Nanobody design against a Uma2 family endonuclease

Target, a Uma2 family endonuclease from Acidobacteriota: MATATPLPISVSEYLHTSYRPDCDYVDGIIEERNLGELDHAAMQGALMQWFSQHAREWGIHVYPEIRVQVSSTRFRIADICLVSRQAPREQIIQTPPVAVIEILSPEDRRPRYAQRLDDYRHMGVKHIWVIDPATRKGFDCSSRDWIETSHFVVSGSPVHLDLAALFAAIDEDHAR

Starting nanobody, numbered sequentially along its chain: EVQLVESGGGLVQAGGSLRLSCVASGIDISGSILAWYRQPPGNERDWVATIVEERTYYADSVKGRFTVSRDNAKNTLYLQMNSLEPEDTATYYCWDSRGQIWGQGTLVTVSS

Predicted starting complex, target first:
């Protein structure tokens, strides 16, 4: 990306402009997202498959690559959002999702994710999960600490993810 | 092969207690997310409780009355049900995340 300081874009202009691929908006600045390679795509697909098969029973919707308004001047494109079926339907998510899941790509940096995670926390998201396909590690980032875990659970809910089982399923599918 | 077998169901009067067991074979439950669900007659299956490592989670309708626990050495999941109400009448199922498998269920009937 060029290092020149671009002119600020208004929220209105951002919302009325089509970006390909979809971009984050951070206080007047358009932030491009790195497209994932096979590992990122495989993880995103596996997560969508896992949550979709349980979504009705678990009382959630699962949405990939969805725009979330985390504050009046900040928008993030979440890799995966889990949304309560009781929540209002919103074209741009403004009601805090039940959970947000972010999948690291090789070019992602932890300081950049720290800002994204703080945005979700400020918005009121209670469950923020980060998965690194390269190391096969998962982190519960709902607090400011990155707590390594392979078991993700939404409090007071049947919603869960067994990360080790998910990677095993991906590996079996890719076996040749 | 992986199997989950529930037991401990039966007929009990309101206010009573039951303890359900779910014995696993073919899989080591110590690394799993384990859950209890129930299906009331003629209704959809509802989540009851989850245990993962030392953490437990409960549906609002059973909080304070039901306790989920496990014994990894016996490869067994438990549900202690106290202060039972007629609306707790259901077939109770256990679930294991690693096997992605249900047991066959055990029927609990709570009479008024």
């Amino acid at each position: 990306m060029a290092t020149a300081t671009p002119l600020p874009i208004s929220v209105s202009e951002y919302l009325h402009t089509s970006y390909r691929p979809d971009c984050d908006y951070v206080d007047g600045i358009i932030e491009e997202r790195n497209l994932g390679e096979l590992d990122h795509a495989a993880m995103q697909g596996a997560l969508m498959q896992w949550f979709s098969q349980h979504a009705r029973e678990w009382g959630i919707h699962v949405y990939p690559e969805i725009r979330v308004q985390v504050s009046s001047t900040r928008f993030r494109i979440a890799d995966i959002c889990l949304v309560s079926r009781q929540a209002p339907r919103e074209q741009i998510i403004q009601t805090p999702p039940v959970a947000v899941i972010e999948i690291l790509s090789p070019e992602d940096r932890r300081p950049r994710y720290a800002q994204r995670l703080d945005d979700y926390r400020h918005m009121g998201v209670k469950h923020i999960w980060v998965i690194d396909p390269a190391t096969r590690k998962g982190f519960d980032c709902s607090s400011r600490d990155w707590i390594e875990t392979s078991h993700f659970v939404v409090s007071g809910s049947p919603v869960h993810l067994d990360l080790a089982a998910l990677f095993a399923a991906i590996d079996e599918d890719h076996a040749r | 092969e992986v199997q989950l077998v529930e037991s401990g169901g039966g007929l009990v009067q309101a206010g009573g207690s039951l303890r359900l067991s779910c014995v696993a074979s073919g899989i080591d439950i110590s690394g799993s997310i384990l859950a209890w669900y129930r299906q009331p007659p003629g209704n959809e299956r509802d989540w009851v409780a989850t245990i993962v490592e030392e953490r437990t989670y409960y549906a609002d309708s059973v909080k304070g009355r039901f306790t989920v626990s496990r014994d990894n050495a016996k490869n067994t999941l438990y549900l202690q049900m106290n202060s039972l109400e007629p609306e707790d009448t259901a077939t109770y199922y256990c679930w294991d995340s690693r096997g992605q498998i249900w047991g066959q269920g055990t029927l609990v009937t709570v009479s008024s």

Nothing here was measured experimentally; all structures and binding effects were computational predictions.

1. The first candidate changed the nanobody's Ser97 to Phe, and predicted binding was greatly diminished. Ser97, in CDR3, had rested against the target's Asp162 and hydrogen-bonded to it. Phenylalanine offered that carboxylate a bulky ring with no hydrogen-bond donor, a likely reason why no reliable complex emerged. The starting sequence remained the working design.

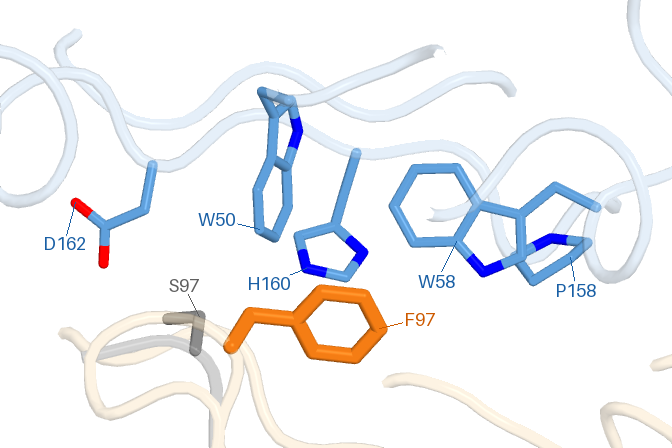
Ser97 to Phe, overlaid on the earlier pose, with the old side chain gray, the new one orange and target residues, including His160 and Asp162, blue. Only one of the repeated predictions is pictured each time, with dashes for its possible hydrogen bonds; some don't hold up in repeat predictions, and the text doesn't count them.

2. Ile33 to Val with Gln100 to Lys, versus the working design: predicted to be much weaker. Ile33, in CDR1, had lain against the target's His151, His160 and Asp162, while Gln100, in CDR3, leaned on the target's Trp50. The pair shortened one side chain and charged the other, and the binder could no longer be placed with confidence. Neither change could be blamed individually, and both were dropped.

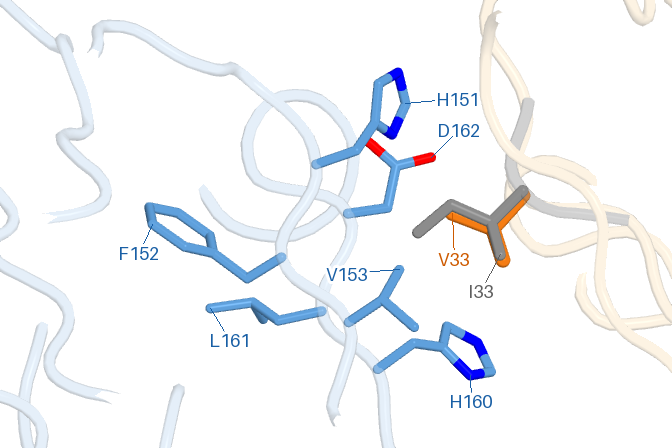
Ile33 to Val beside the target's His151, His160 and Asp162.

3. For the Ser97 to Ala candidate, the predicted result was a large loss of binding relative to the working design. No dependable binding geometry was found. Alanine added no bulk and merely removed the hydroxyl, which suggested that the hydrogen bond to the target's Asp162 was what mattered. Serine stayed.

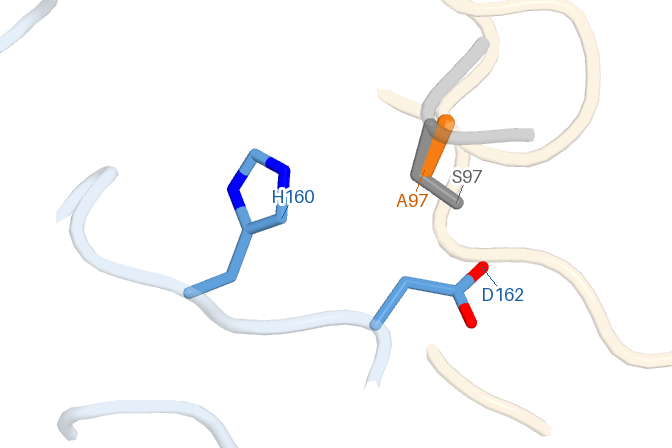
Ser97 to Ala, overlaid on the earlier pose, near the target's His160 and Asp162.

4. Ser32 to Tyr with Gln100 to Arg seemed, in the model, highly unfavorable to binding. Ser32, in CDR1, had only grazed the target's Asp162, and Gln100 had rested on the target's Trp50. The candidate had no well-defined placement and was discarded. Like candidate 2, it put a positive charge at position 100, but the second change again left the cause open.

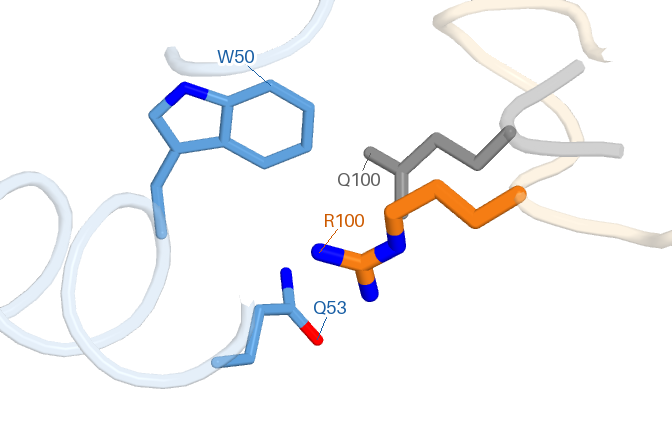
Gln100 to Arg near the target's Trp50 and Gln53.

5. The Ile33 to Thr candidate looked like a far worse binder than the working design in the prediction, and it yielded no trustworthy complex. Threonine kept isoleucine's branching but was shorter and more polar, so it probably could not cover the target's His151, His160 and Asp162 in the same way. Ile33 was retained.

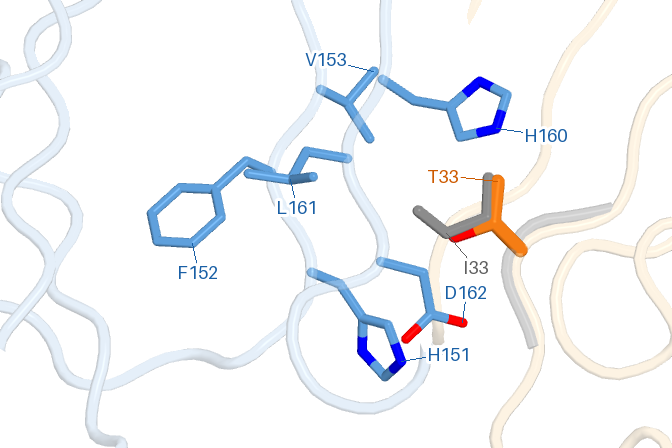
Ile33 to Thr, overlaid on the earlier pose, by the target's His151, His160 and Asp162.

6. Next came Glu53 to Asp, which raised the predicted affinity relative to the working design. In CDR2, Glu53 had only brushed the target's His151, whereas Asp53 hydrogen-bonded to it. With the same charge and one less methylene, aspartate apparently held its carboxylate at a better distance from the histidine. This candidate became the working design.

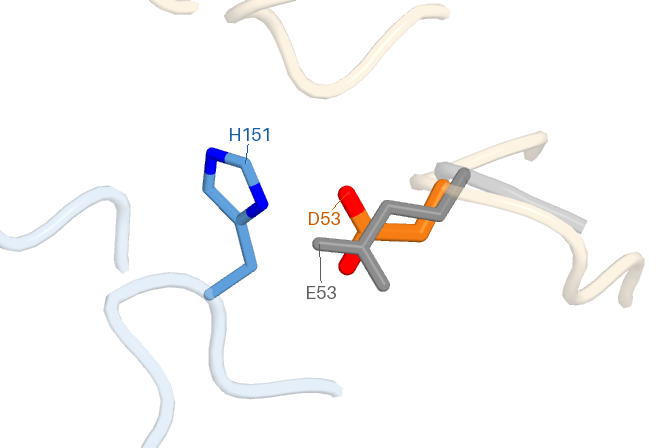
Glu53 to Asp beside the target's His151.

7. Here Ile33 to Leu was examined, and computed binding was sharply diminished. Leu33 still met the target's His160 but lost His151 and Asp162. A salt bridge that the working design made between CDR3 Arg98 and the target's Asp162 also disappeared. Leucine matches isoleucine in size and hydrophobicity but branches further out, so shape appeared to count at this position. The change was not kept.

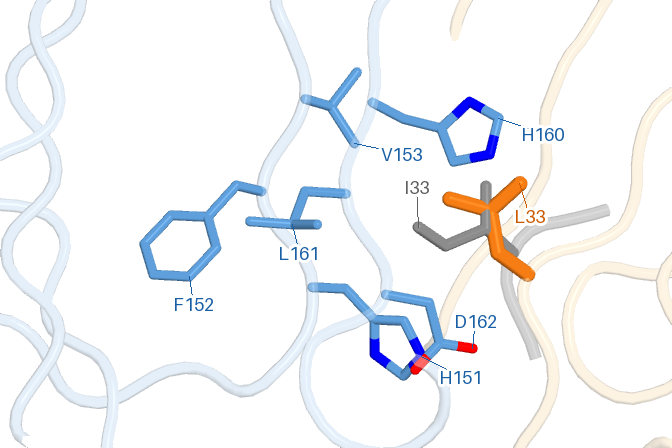
Ile33 to Leu against the target's His151, His160 and Asp162.

8. Val52 to Ala versus the working design: stronger, by prediction. Val52, in CDR2, had pressed against the target's His151, while alanine only skimmed His151 and Val153. The binder's neighboring Asp53, however, now lay against His151 as well as hydrogen-bonding to it. The smaller residue may have let the loop settle closer. Ala52 joined Asp53 in the working design.

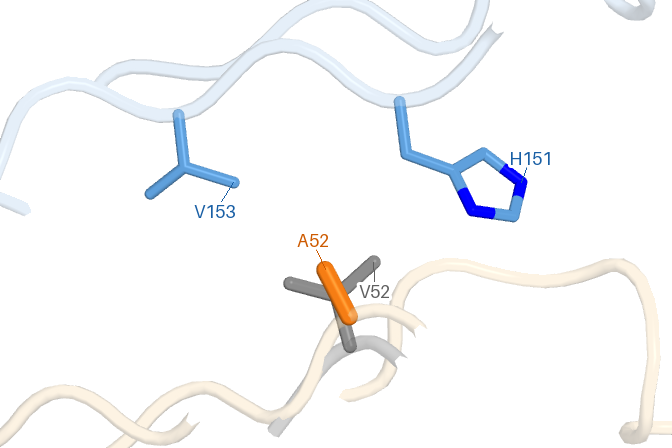
Val52 to Ala near the target's His151 and Val153.

9. With Tyr57 to Pro, the predicted result was rough parity with the working design. This CDR2 tyrosine had covered the target's Val153 and Ser155, and proline reached only Val153. Elsewhere in the binder, Arg55 gained contact with that valine and Ser97 lost its close packing against the target's Asp162. The gains and losses may have balanced, and the aromatic ring seemed dispensable. The working design was unchanged.

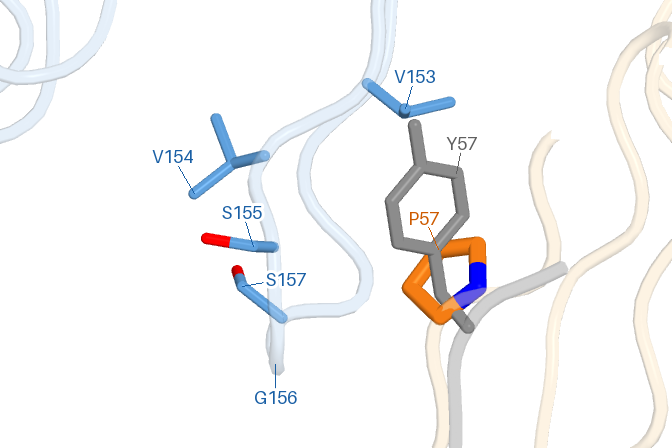
Tyr57 to Pro along the target's Val153 to Ser157.

10. Asp53 to Tyr, placed in the working design, seemed very unfavorable to predicted binding. Aspartate had both hydrogen-bonded to and nestled against the target's His151, and with tyrosine no convincing complex was obtained. A large, uncharged ring was presumably a poor substitute for a short carboxylate there. Asp53 stayed.

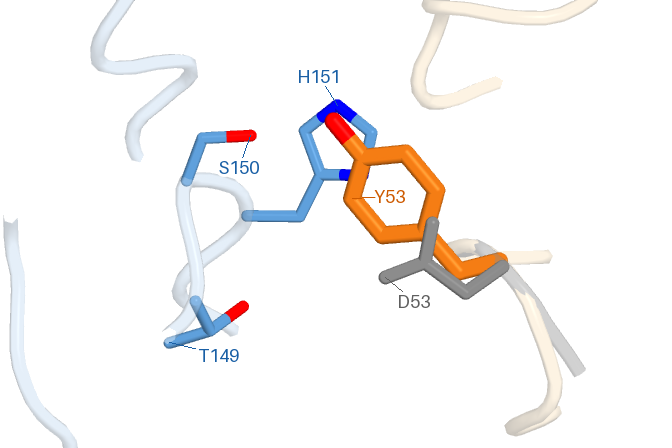
Asp53 to Tyr, overlaid on the earlier pose, near the target's Thr149, Ser150 and His151.

11. The candidate combining Ile33 to Arg and Tyr57 to Leu looked like a much worse binder in the model. Its position on the target was unresolved. Arginine put a long, charged chain where isoleucine had fitted the target's His151, His160 and Asp162, and leucine replaced the ring over the target's Val153 and Ser155. Earlier results made position 33 the likelier cause, though this pair could not establish that. Both were dropped.

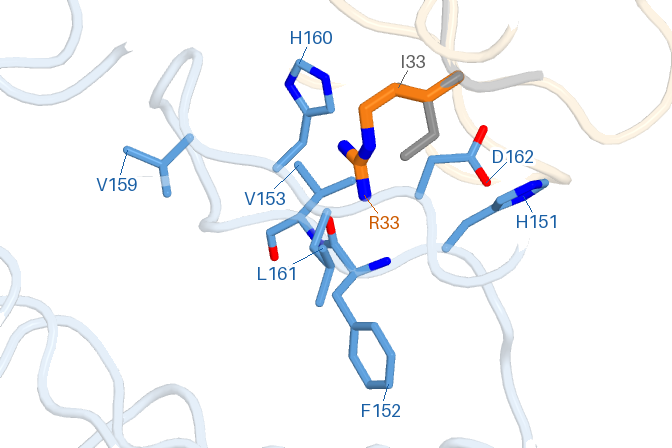
Ile33 to Arg, overlaid on the earlier pose, by the target's His151, His160 and Asp162.

12. Tyr57 to Asn was then combined with Gly99 to Ala, and predicted affinity was raised above that of the working design. Asn57 gave up tyrosine's contact with the target's Val153, kept Ser155, and hydrogen-bonded to the backbone of Val154, Gly156 and Ser157. An amide, able both to donate and to accept hydrogen bonds, plausibly suited this target loop. Position 99, in CDR3, made no lasting target contact before or after, but the adjacent Arg98 gained contact with the target's Ala165. Neither change was tested alone, so the credit belonged to the pair, and both were carried forward.

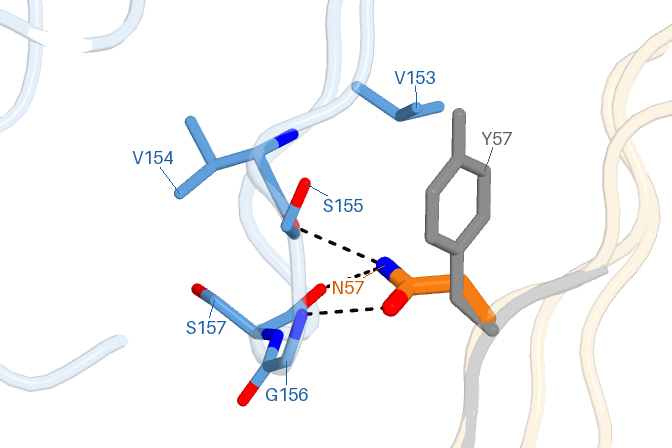
Tyr57 to Asn beside the target's Val154, Ser155, Gly156 and Ser157.

13. Here Arg98 to Trp was examined, and modelled binding was severely diminished. Arginine had formed a salt bridge with the target's Asp162 and lain against its helical Ala165. Tryptophan could not supply the charge, which may explain why no reliable arrangement was found. Arg98 was retained.

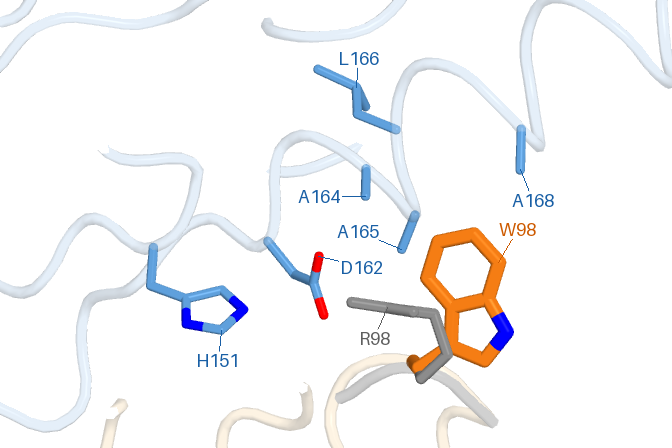
Arg98 to Trp, overlaid on the earlier pose, near the target's Asp162 and Ala165.

14. Thr50 to Ser with Asp53 to Glu, versus the working design: predicted to be far weaker. In CDR2, Thr50's slight contact with the target's Val153 vanished with serine. Glu53 still lay against the target's His151 but made no hydrogen bond. The binder's Ala52 gained contact with that histidine, while Arg98 left the target's Ala165. The missing hydrogen bond agreed with candidate 6, though serine may also have contributed. Neither change was kept.

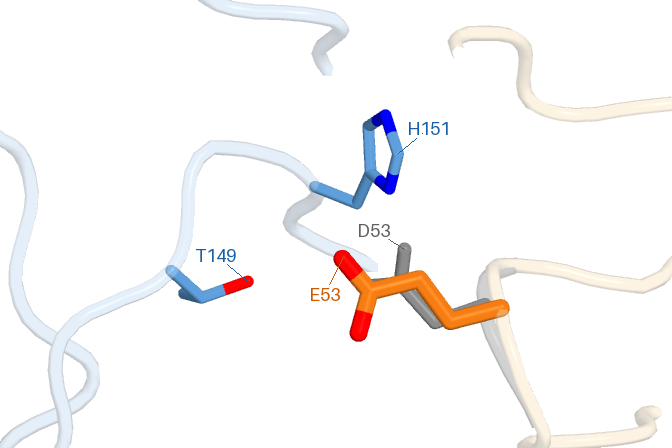
Asp53 to Glu near the target's Thr149 and His151.

15. For Thr50 to Val, the computed result was a loss of binding relative to the working design. Valine, similar in shape but lacking the hydroxyl, grazed the target's Ser157 instead of Val153. The binder's framework Tyr37 gained hydrogen bonds to the target's Glu57 and Trp58, but Arg98 lost both its salt bridge to the target's Asp162 and its contact with Ala165. These distant effects suggested a shift of the whole binder, which the faint contacts at position 50 did not explain. Thr50 stayed.

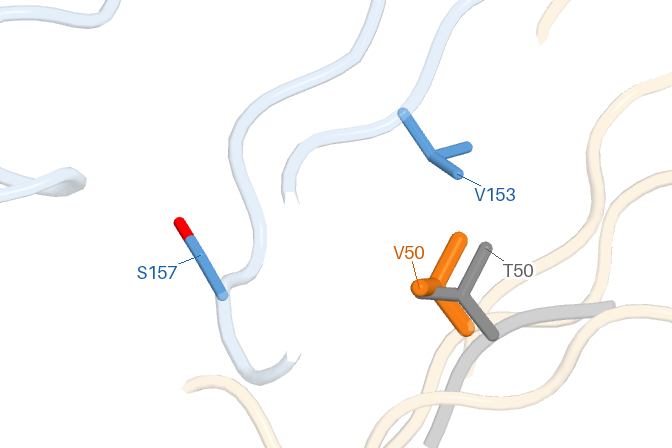
Thr50 to Val near the target's Val153 and Ser157.

16. Ser97 to Val seemed strongly unfavorable to binding in the prediction. Valine lay against the target's Trp50 and His160 instead of hydrogen-bonding to Asp162. The binder's Arg55 gained a hydrogen bond to the target's Thr149, but Arg98 and Gln100 lost the target's Ala165 and Trp50, respectively. As with phenylalanine and alanine, the missing hydroxyl was the likely problem, and the change was dropped.

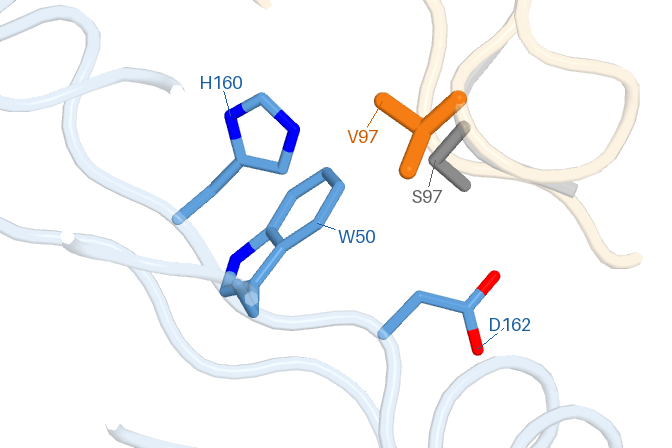
Ser97 to Val near the target's Trp50, His160 and Asp162.

The best design overall was candidate 12, carrying Val52 to Ala, Glu53 to Asp, Tyr57 to Asn and Gly99 to Ala. Its interface was confidently modelled, and it was predicted to bind far better than the starting nanobody.

Final sequence: EVQLVESGGGLVQAGGSLRLSCVASGIDISGSILAWYRQPPGNERDWVATIADERTNYADSVKGRFTVSRDNAKNTLYLQMNSLEPEDTATYYCWDSRAQIWGQGTLVTVSS

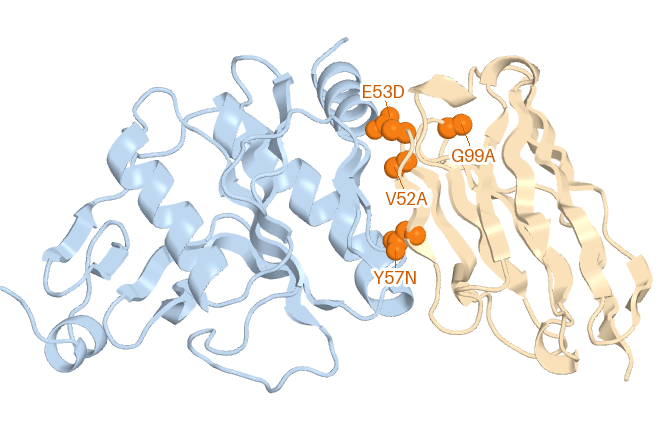
The whole final complex, with the target pale blue, the binder pale orange and the side chains that differ from the start as orange spheres.

The predictions favored a binder that held the target's His151 and Asp162 with well-placed polar groups. At His151, that meant a short carboxylate at binder position 53 with a small neighbor at 52, supported by hydrogen bonds from the binder's Gly31 and Arg55. At Asp162, it meant a hydroxyl at binder position 97 and a positive charge at 98. Isoleucine at 33 spanned both of these target residues and His160.

The target's Val154 to Ser157 loop appeared to suit an amide at binder position 57, tested only together with Ala99. The binder's framework Trp47 covered the target's Gly156 to Pro158, and Gln100 rested on the target's Trp50. The predictions argued against nonpolar residues at binder position 97, longer side chains at 53, and replacing Ile33, Thr50 or Arg98, even where the substitute looked similar. Positive charge at 100 remained suspect, but it was never tested alone.